# Reshaping a nanobody against a Mytilus fatty-acid binding protein

The target was a cytosolic fatty-acid binding protein domain-containing protein from Mytilus.

Target sequence: MAQFVGKWKTINSTRKNYEEYCSSSGIPKDLIDKYRDVVTVMDMKQDGDKWLITYDTGLGPPKSFTFILGQELVTKDFEGKGVKATATLSEDGIWTDKTSHEIMGYKETITTKRVEGNKMIASTTCGGVTMTYELEKQ

Starting nanobody, numbered sequentially along its chain: EVQLVESGGGLVQPGRSLTLSCAASGFTASSYYTGWYRQAPGKQRELVAAIEGSRITYADSVKGRFTISRDNAKNSIYLQMNSLRPEDTALYYCAAFYYSFLINGSYWGQGTQVTVSS

Here is the predicted structure of the unmutated complex.
């Protein structure tokens, strides 16, 4: 859906449950504190039925995921590590994706996204812990 | 298979030096936030030193005494510990953190013991 296409910047003040989400994933307190203010740019691009989502924190190389809507894609990242990715887009305009990485033991992360004007409302769940947040279109 | 294997720990007298090594396999260490953490008995695990790209961070308690470095050809991370004190006694862990969106994953080695005692 064209409404998702573009660059989106996280609005860190809108995050809910950030610390619990990070700690449940084994992230130590110093990193939770250090990255509280890091802004992530999410770039969503569409090429036919393929979507490329790239996350850039500015602290390291950007990370990318490829989706084909309605289809589980089993692939490898740039270092040859396994990636499983599935995404759907409902008629109501709700994007849902599920990703899992070999380097995380294939632990599943589920994210929902909805666009409202120049804002995106998002929710990410991993290990039963959910963080919610908003992004603004750039 | 992702592995982080620490080595170089031991028993040393105060004022002496040790070098810890962390051999990473199954991923490219320079592409991740990597570093050293330590945990003394009865205390929480704390950051010692970390490296991401060209950025290096040290805990205040070790600044000027410890140096972190990375050898990309060997896919290894090192901690040079000089002027060791009894308070540096701890189990030292090598760690790497994956984040694509927010920080959402960690790998930890099994640890190497450092004991500083007379």
């Amino acid at each position: 859906m064209a409404q998702f296409v573009g660059k989106w910047k996280t609005i860190n003040s809108t995050r809910k449950n950030y610390e619990e989400y990070c700690s449940s994933s084994g992230i130590p307190k110093d990193l939770i504190d250090k990255y509280r203010d890091v802004v992530t740019v999410m770039d969503m691009k569409q090429d036919g039925d393929k979507w490329l989502i790239t996350y850039d924190t500015g602290l390291g190389p950007p990370k990318s995921f490829t989706f084909i809507l309605g289809q589980e894609l089993v692939t490898k990242d740039f270092e040859g590590k396994g990636v499983k990715a599935t995404a759907t887009l409902s008629e109501d305009g709700i994007w849902t994706d599920k990703t899992s990485h070999e380097i995380m033991g294939y632990k599943e992360t589920i994210t929902t996204k909805r666009v409202e004007g120049n804002k995106m409302i998002a929710s990410t769940t991993c290990g039963g812990v959910t963080m919610t947040y908003e992004l603004e279109k750039q | 298979e992702v592995q982080l294997v620490e080595s170089g720990g031991g028993l040393v007298q105060p004022g002496r030096s040790l070098t810890l090594s962390c051999a990473a396999s199954g991923f490219t260490a320079s592409s991740y936030y990597t570093g050293w953490y330590r945990q003394a008995p009865g205390k929480q695990r704390e950051l010692v030193a970390a490296i991401e790209g060209s950025r290096i961070t040290y805990a205040d308690s070790v600044k000027g005494r410890f140096t972190i470095s990375r050898d990309n050809a060997k896919n290894s991370i090192y901690l040079q510990m000089n002027s060791l004190r009894p308070e540096d006694t701890a189990l030292y862990y090598c760690a790497a953190f994956y984040y694509s969106f927010l920080i959402n994953g960690s790998y930890w080695g099994q640890g190497t013991q450092v004991t500083v005692s007379s």

All structures, and all gains or losses of binding, were computed rather than measured.

## CDR1 and the CDR3 loop

The first variant made the substitutions S31→D/G105→N in CDR1 and CDR3 of the starting nanobody, whose pose was too uncertain to assign contacts. This sequence was predicted to bind more loosely than the start. Its pose was also unresolved, leaving the loss unexplained.

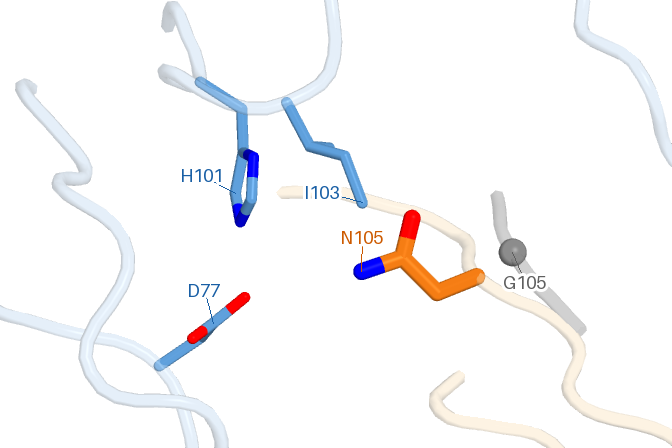
G105→N is shown near target D77, H101 and I103, with the old binder laid onto the new pose, the old side chain gray, the new one orange and target residues blue. Throughout, dashed lines are the polar contacts of just the one model drawn; only those that persist from model to model count as bonds in the text.

S31→E/Y98→W put an acid in CDR1 and a larger ring in CDR3, again at positions without known partners. The binder bearing them was expected to stick worse than the start. No reliable pose emerged to suggest why.

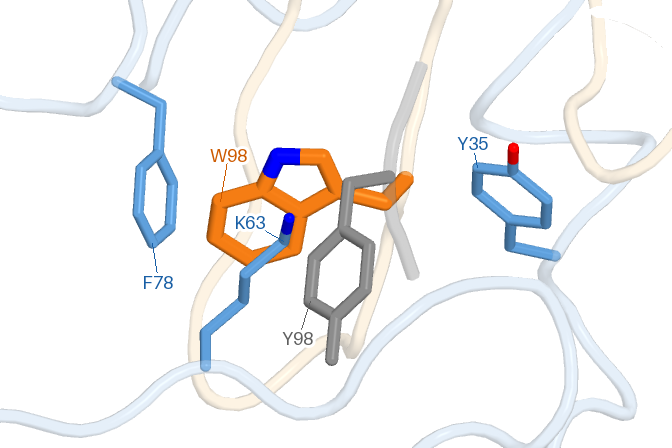
Y98→W is overlaid near target Y35, K63 and F78.

N104→M exchanged a polar CDR3 amide, also without assigned contacts, for a flexible hydrophobic side chain. This mutant's predicted binding was greatly enhanced. A defined pose appeared, with binder M104 against target Y21, C22 and I27, a largely nonpolar patch that probably suited methionine better than asparagine. The variant became the template, the design on which further substitutions were made.

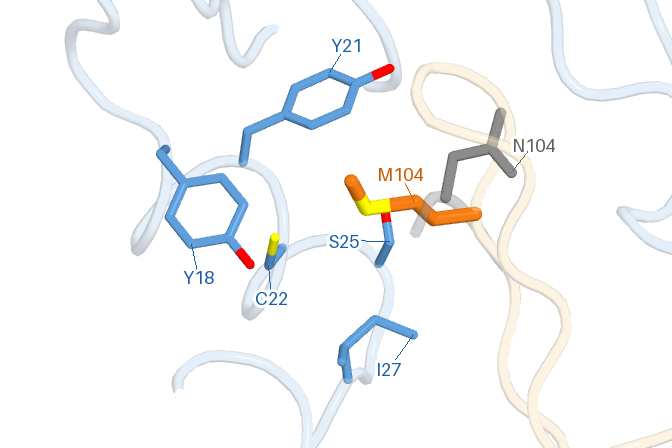
N104→M is shown among target Y18, Y21, C22, S25 and I27.

## The CDR3 tip and the target's strands

In F101→G/I103→Y, the outgoing phenylalanine had touched target T10, T40, Y55 and Y133, and the isoleucine target F65 and M104. Versus the template, this variant was modelled as by far the stronger binder.

The backbone of binder G101 hydrogen-bonded to target T40, while binder Y103 lay against target Y21, H101, T109 and T124 and hydrogen-bonded to that histidine. Contacts also rearranged in CDR1, where F27 reached target E102 and S31 bonded to target E79 and K81. Glycine may have let the loop settle so that tyrosine could use both ring and hydroxyl, although neither substitution was made alone. Both joined M104 in the new template.

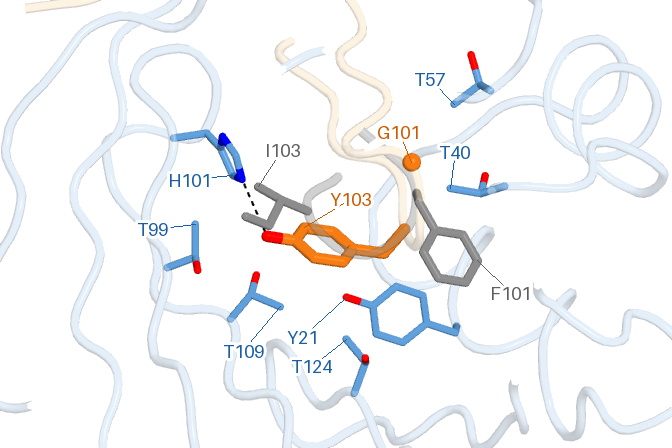
F101→G/I103→Y is overlaid near target Y21, T40, H101, T109 and T124.

## The CDR3 flanks and their CDR1 neighbors

Y99→N/S106→T altered both sides of CDR3. Binder Y99 had rested on target Y35, V38 and T57, with a backbone hydrogen bond to target K63, while binder S106 had bonded to the backbone of target S25 and G26. The computed interaction lost much of its strength against the template. In a shifted pose, the asparagine kept only target T57, and the threonine met target P28 without serine's bonds. Either loss could have been responsible.

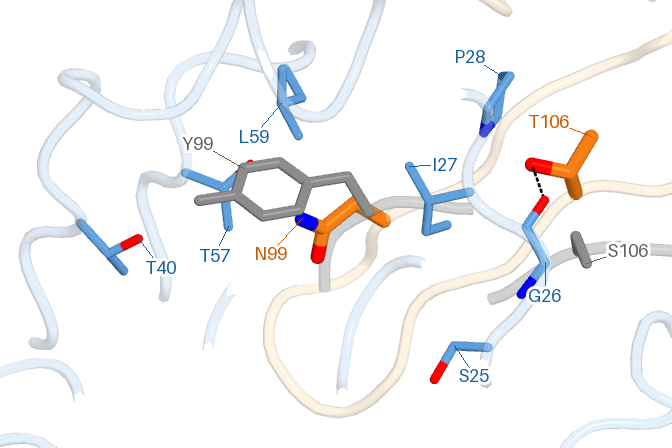
Y99→N/S106→T is shown with target S25, G26, P28 and T57.

Y32→W/L102→E replaced a tyrosine that touched target K81, E102 and I103, hydrogen-bonding to the glutamate, and a leucine lying against target Y55 and Y133. With these in place, the binder was predicted to underperform the template. The pose moved, and the tryptophan retained only target I103. The new glutamate gained a salt bridge to target K113 and hydrogen bonds to both target tyrosines, but these perhaps could not repay the lost CDR1 contacts and the cost of stripping water from a charge.

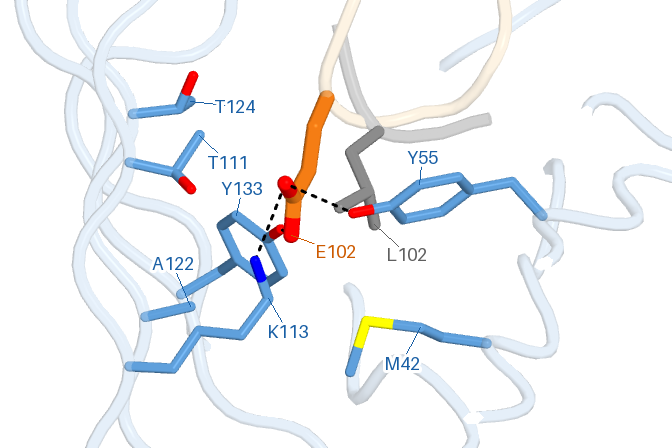
L102→E is shown among target Y55, K113, T124 and Y133.

F27→D/M104→N made two hydrophobic residues polar. The phenylalanine had contacted target E102 and I103, and the methionine, in this template, target Y18, I27, L31 and Y35. The resulting sequence bound far more loosely in the prediction. The pose shifted, the aspartate found no lasting partner, and the asparagine only grazed target I27. This agreed with the earlier benefit of methionine, though losing the ring may also have mattered.

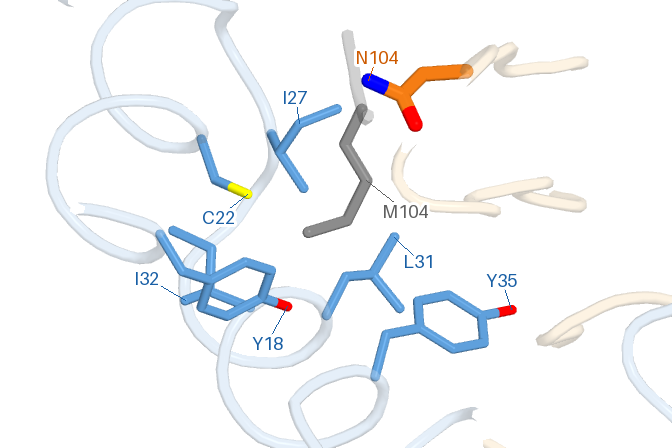
M104→N is shown beside target Y18, I27, L31 and Y35.

S31→Q/S106→T enlarged two serines, the first hydrogen-bonded to target E79 and K81, the second to target S25 and G26. The binder bearing this pair was expected to stick much worse than the template. The glutamine merely brushed target E79, and the threonine target I27 and P28. Serine's small size may have been what allowed close bonding to the target backbone.

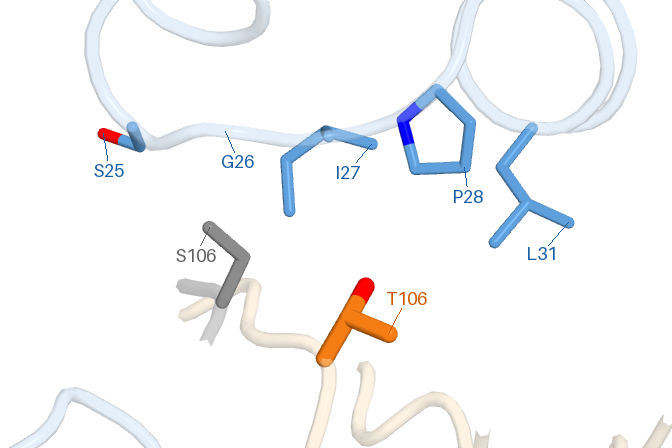
S106→T is shown near target S25, G26, I27 and P28.

## Around target H101 and the adjoining loops

Y98→G removed a side chain that leaned on target H101 and I103 and hydrogen-bonded to the histidine. The mutant's computed binding was sharply diminished relative to the template. Glycine made no persistent contact, the pose moved, and CDR1 contacts were lost. The tyrosine probably braced the interface, and glycine's flexibility may have added to the cost.

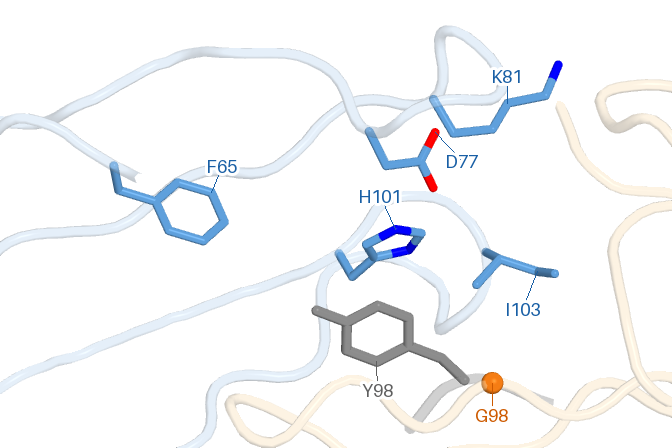
Y98→G is shown with target K81, H101 and I103.

Y103→N shortened the binder residue seated among target Y21, H101, T109 and T124. Versus the template, this variant was predicted to be the weaker binder. Asparagine only skimmed target F65, T99 and T109 and made no bond to target H101, suggesting that a polar group needed the ring's reach and bulk here.

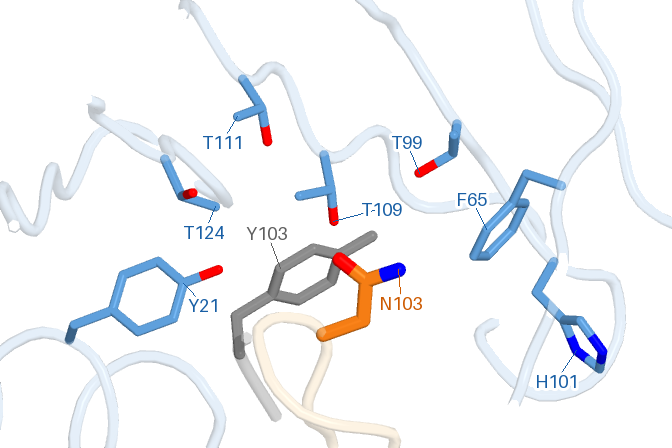
Y103→N is shown among target Y21, F65, T99, H101 and T109.

S31→R/S106→T again replaced the serines that bonded to the target backbone at E79 and at S25 and G26. The modelled interaction lost considerable strength against the template. Arginine formed a salt bridge with target E79, but the pose shifted and threonine made only glancing contacts. Every variant with S106→T had lost that serine's bonds, making it a plausible cause, though it was never isolated.

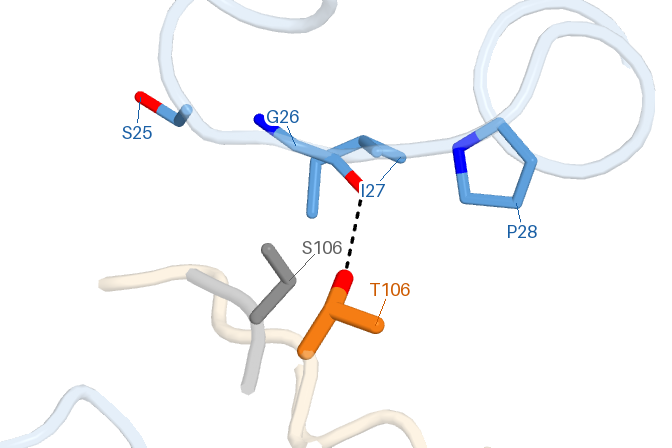
S106→T is shown against target S25, G26, I27 and P28.

Y98→F/Y103→G changed both binder tyrosines that touched and hydrogen-bonded to target H101. With these in place, the binder appeared in the model to fall far short of the template. In an altered pose, phenylalanine kept only target I103 and glycine had no stable partner. Releasing the histidine from both residues probably hurt, but their shares could not be separated.

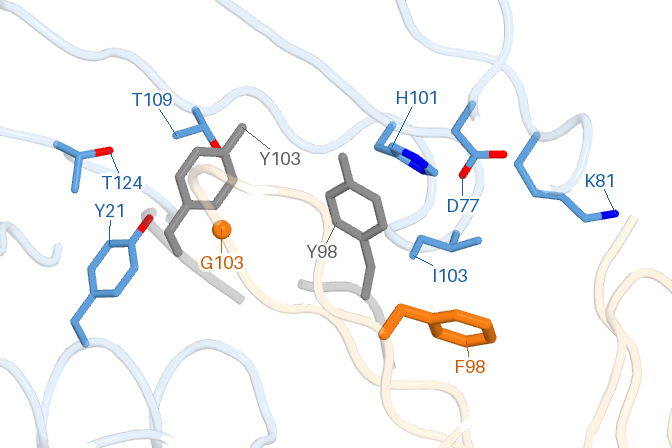
Y98→F/Y103→G is shown with target Y21, H101, I103 and T109.

Y32→Q removed the CDR1 ring that lay on target K81, E102 and I103, along with its hydrogen bond to the glutamate. The sequence containing it was predicted to bind much more loosely than the template. Glutamine scarcely reached target E79, and binder F27 and S31 lost contacts too, so the tyrosine likely helped position its whole loop.

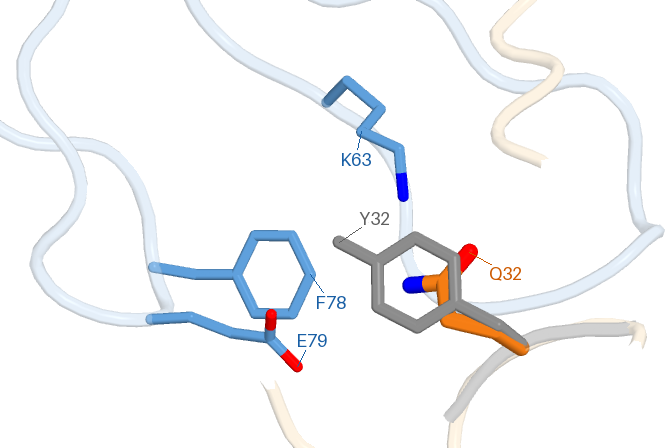
Y32→Q is overlaid near target K63, F78 and E79.

## CDR3 beside target Y35 and K63

Y98→L/Y99→L replaced neighboring rings, the first touching target H101 and I103, the second target Y35, V38 and T57. The binder bearing the leucines was expected to stick less well than the template. Binder L98 met target K63 instead, and binder L99 kept only target Y35. Hydrophobicity alone apparently could not replace tyrosine's shape and hydrogen bonding.

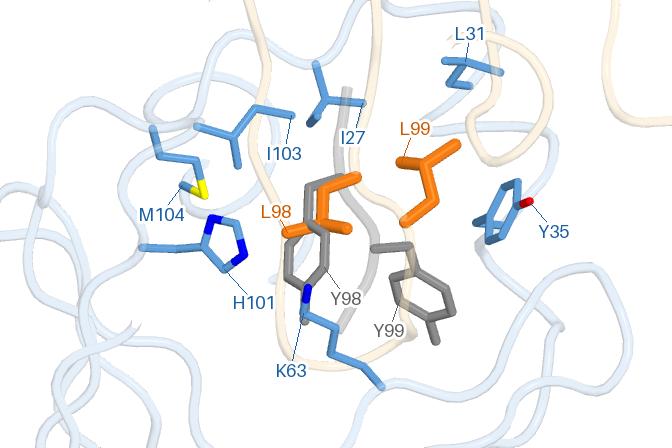
Y98→L/Y99→L is shown with target Y35, K63, H101 and I103.

Y99→V/S100→T exchanged the tyrosine spanning target Y35, V38 and T57, and a serine in faint contact with target Y55. This mutant's predicted binding was greatly diminished from the template's. Threonine reached target K63, but valine retained only target Y35 and lacked the tyrosine's backbone bond to that lysine. Adjacent beta-branched residues may have constrained the loop while covering less surface.

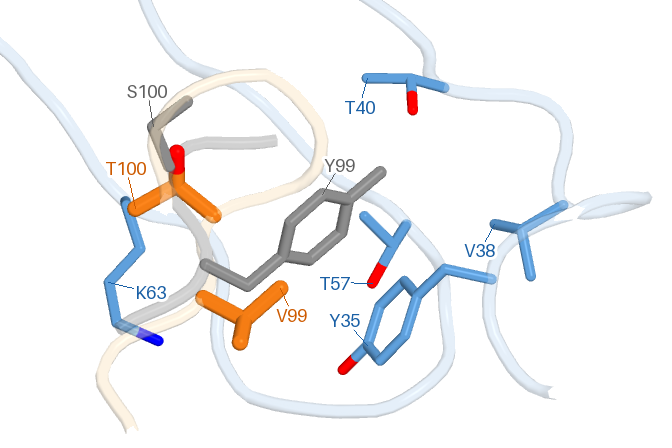
Y99→V/S100→T is shown near target Y35, V38, T57 and K63.

Y98→R/Y99→F put a charge in place of the ring on target H101 and I103, and took the hydroxyl from the ring on target Y35, V38 and T57. Versus the template, the variant was computed to be a much weaker binder. The pose shifted, with phenylalanine on target Y35, T57 and L59 and arginine diverted to target F78. Losing the histidine contact was a likely contributor, although the substitutions were not separated.

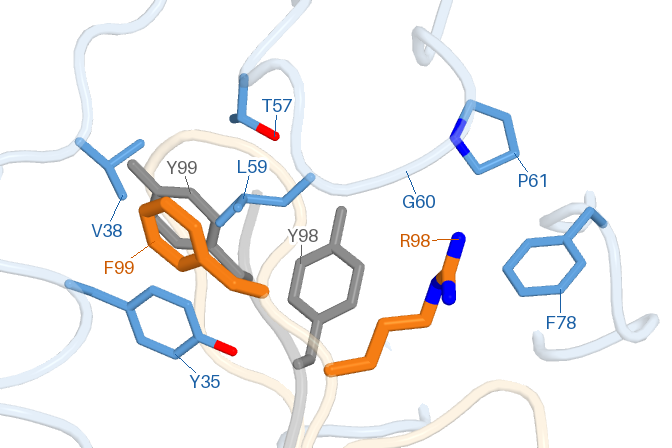
Y98→R/Y99→F is shown with target Y35, T57, L59 and F78.

## The whole interface

The best design overall carried F101→G/I103→Y/N104→M. It had a confidently modelled interface and was predicted to bind far better than the start.

Final sequence: EVQLVESGGGLVQPGRSLTLSCAASGFTASSYYTGWYRQAPGKQRELVAAIEGSRITYADSVKGRFTISRDNAKNSIYLQMNSLRPEDTALYYCAAFYYSGLYMGSYWGQGTQVTVSS

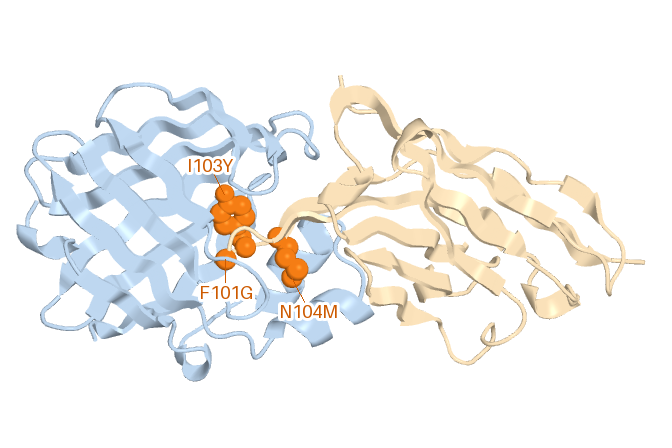
The final complex is shown with the target pale blue, the binder pale orange and the side chains that differ from the start as orange spheres.

The predictions favored a CDR3 with hydrophobic M104 against the target's helical region, and G101 paired with Y103 against its strands. They favored tyrosines at binder positions 98 and 103 to hold target H101, at 99 to span target Y35, V38 and T57, and at 32 to engage target E102. Paired substitutions suggested, less directly, keeping the binder's nonpolar F27 and L102 and its small, hydrogen-bonding S31 and S106. Framework Y37 and W108 also contacted the target around P28, but were never varied.

The predictions disfavored shrinking those tyrosines, and they disfavored variants that enlarged those serines or made the nonpolar contacts polar. Neither new salt bridge rescued its variant, so the modelled preference was for close packing and well-placed hydrogen bonds over added charge.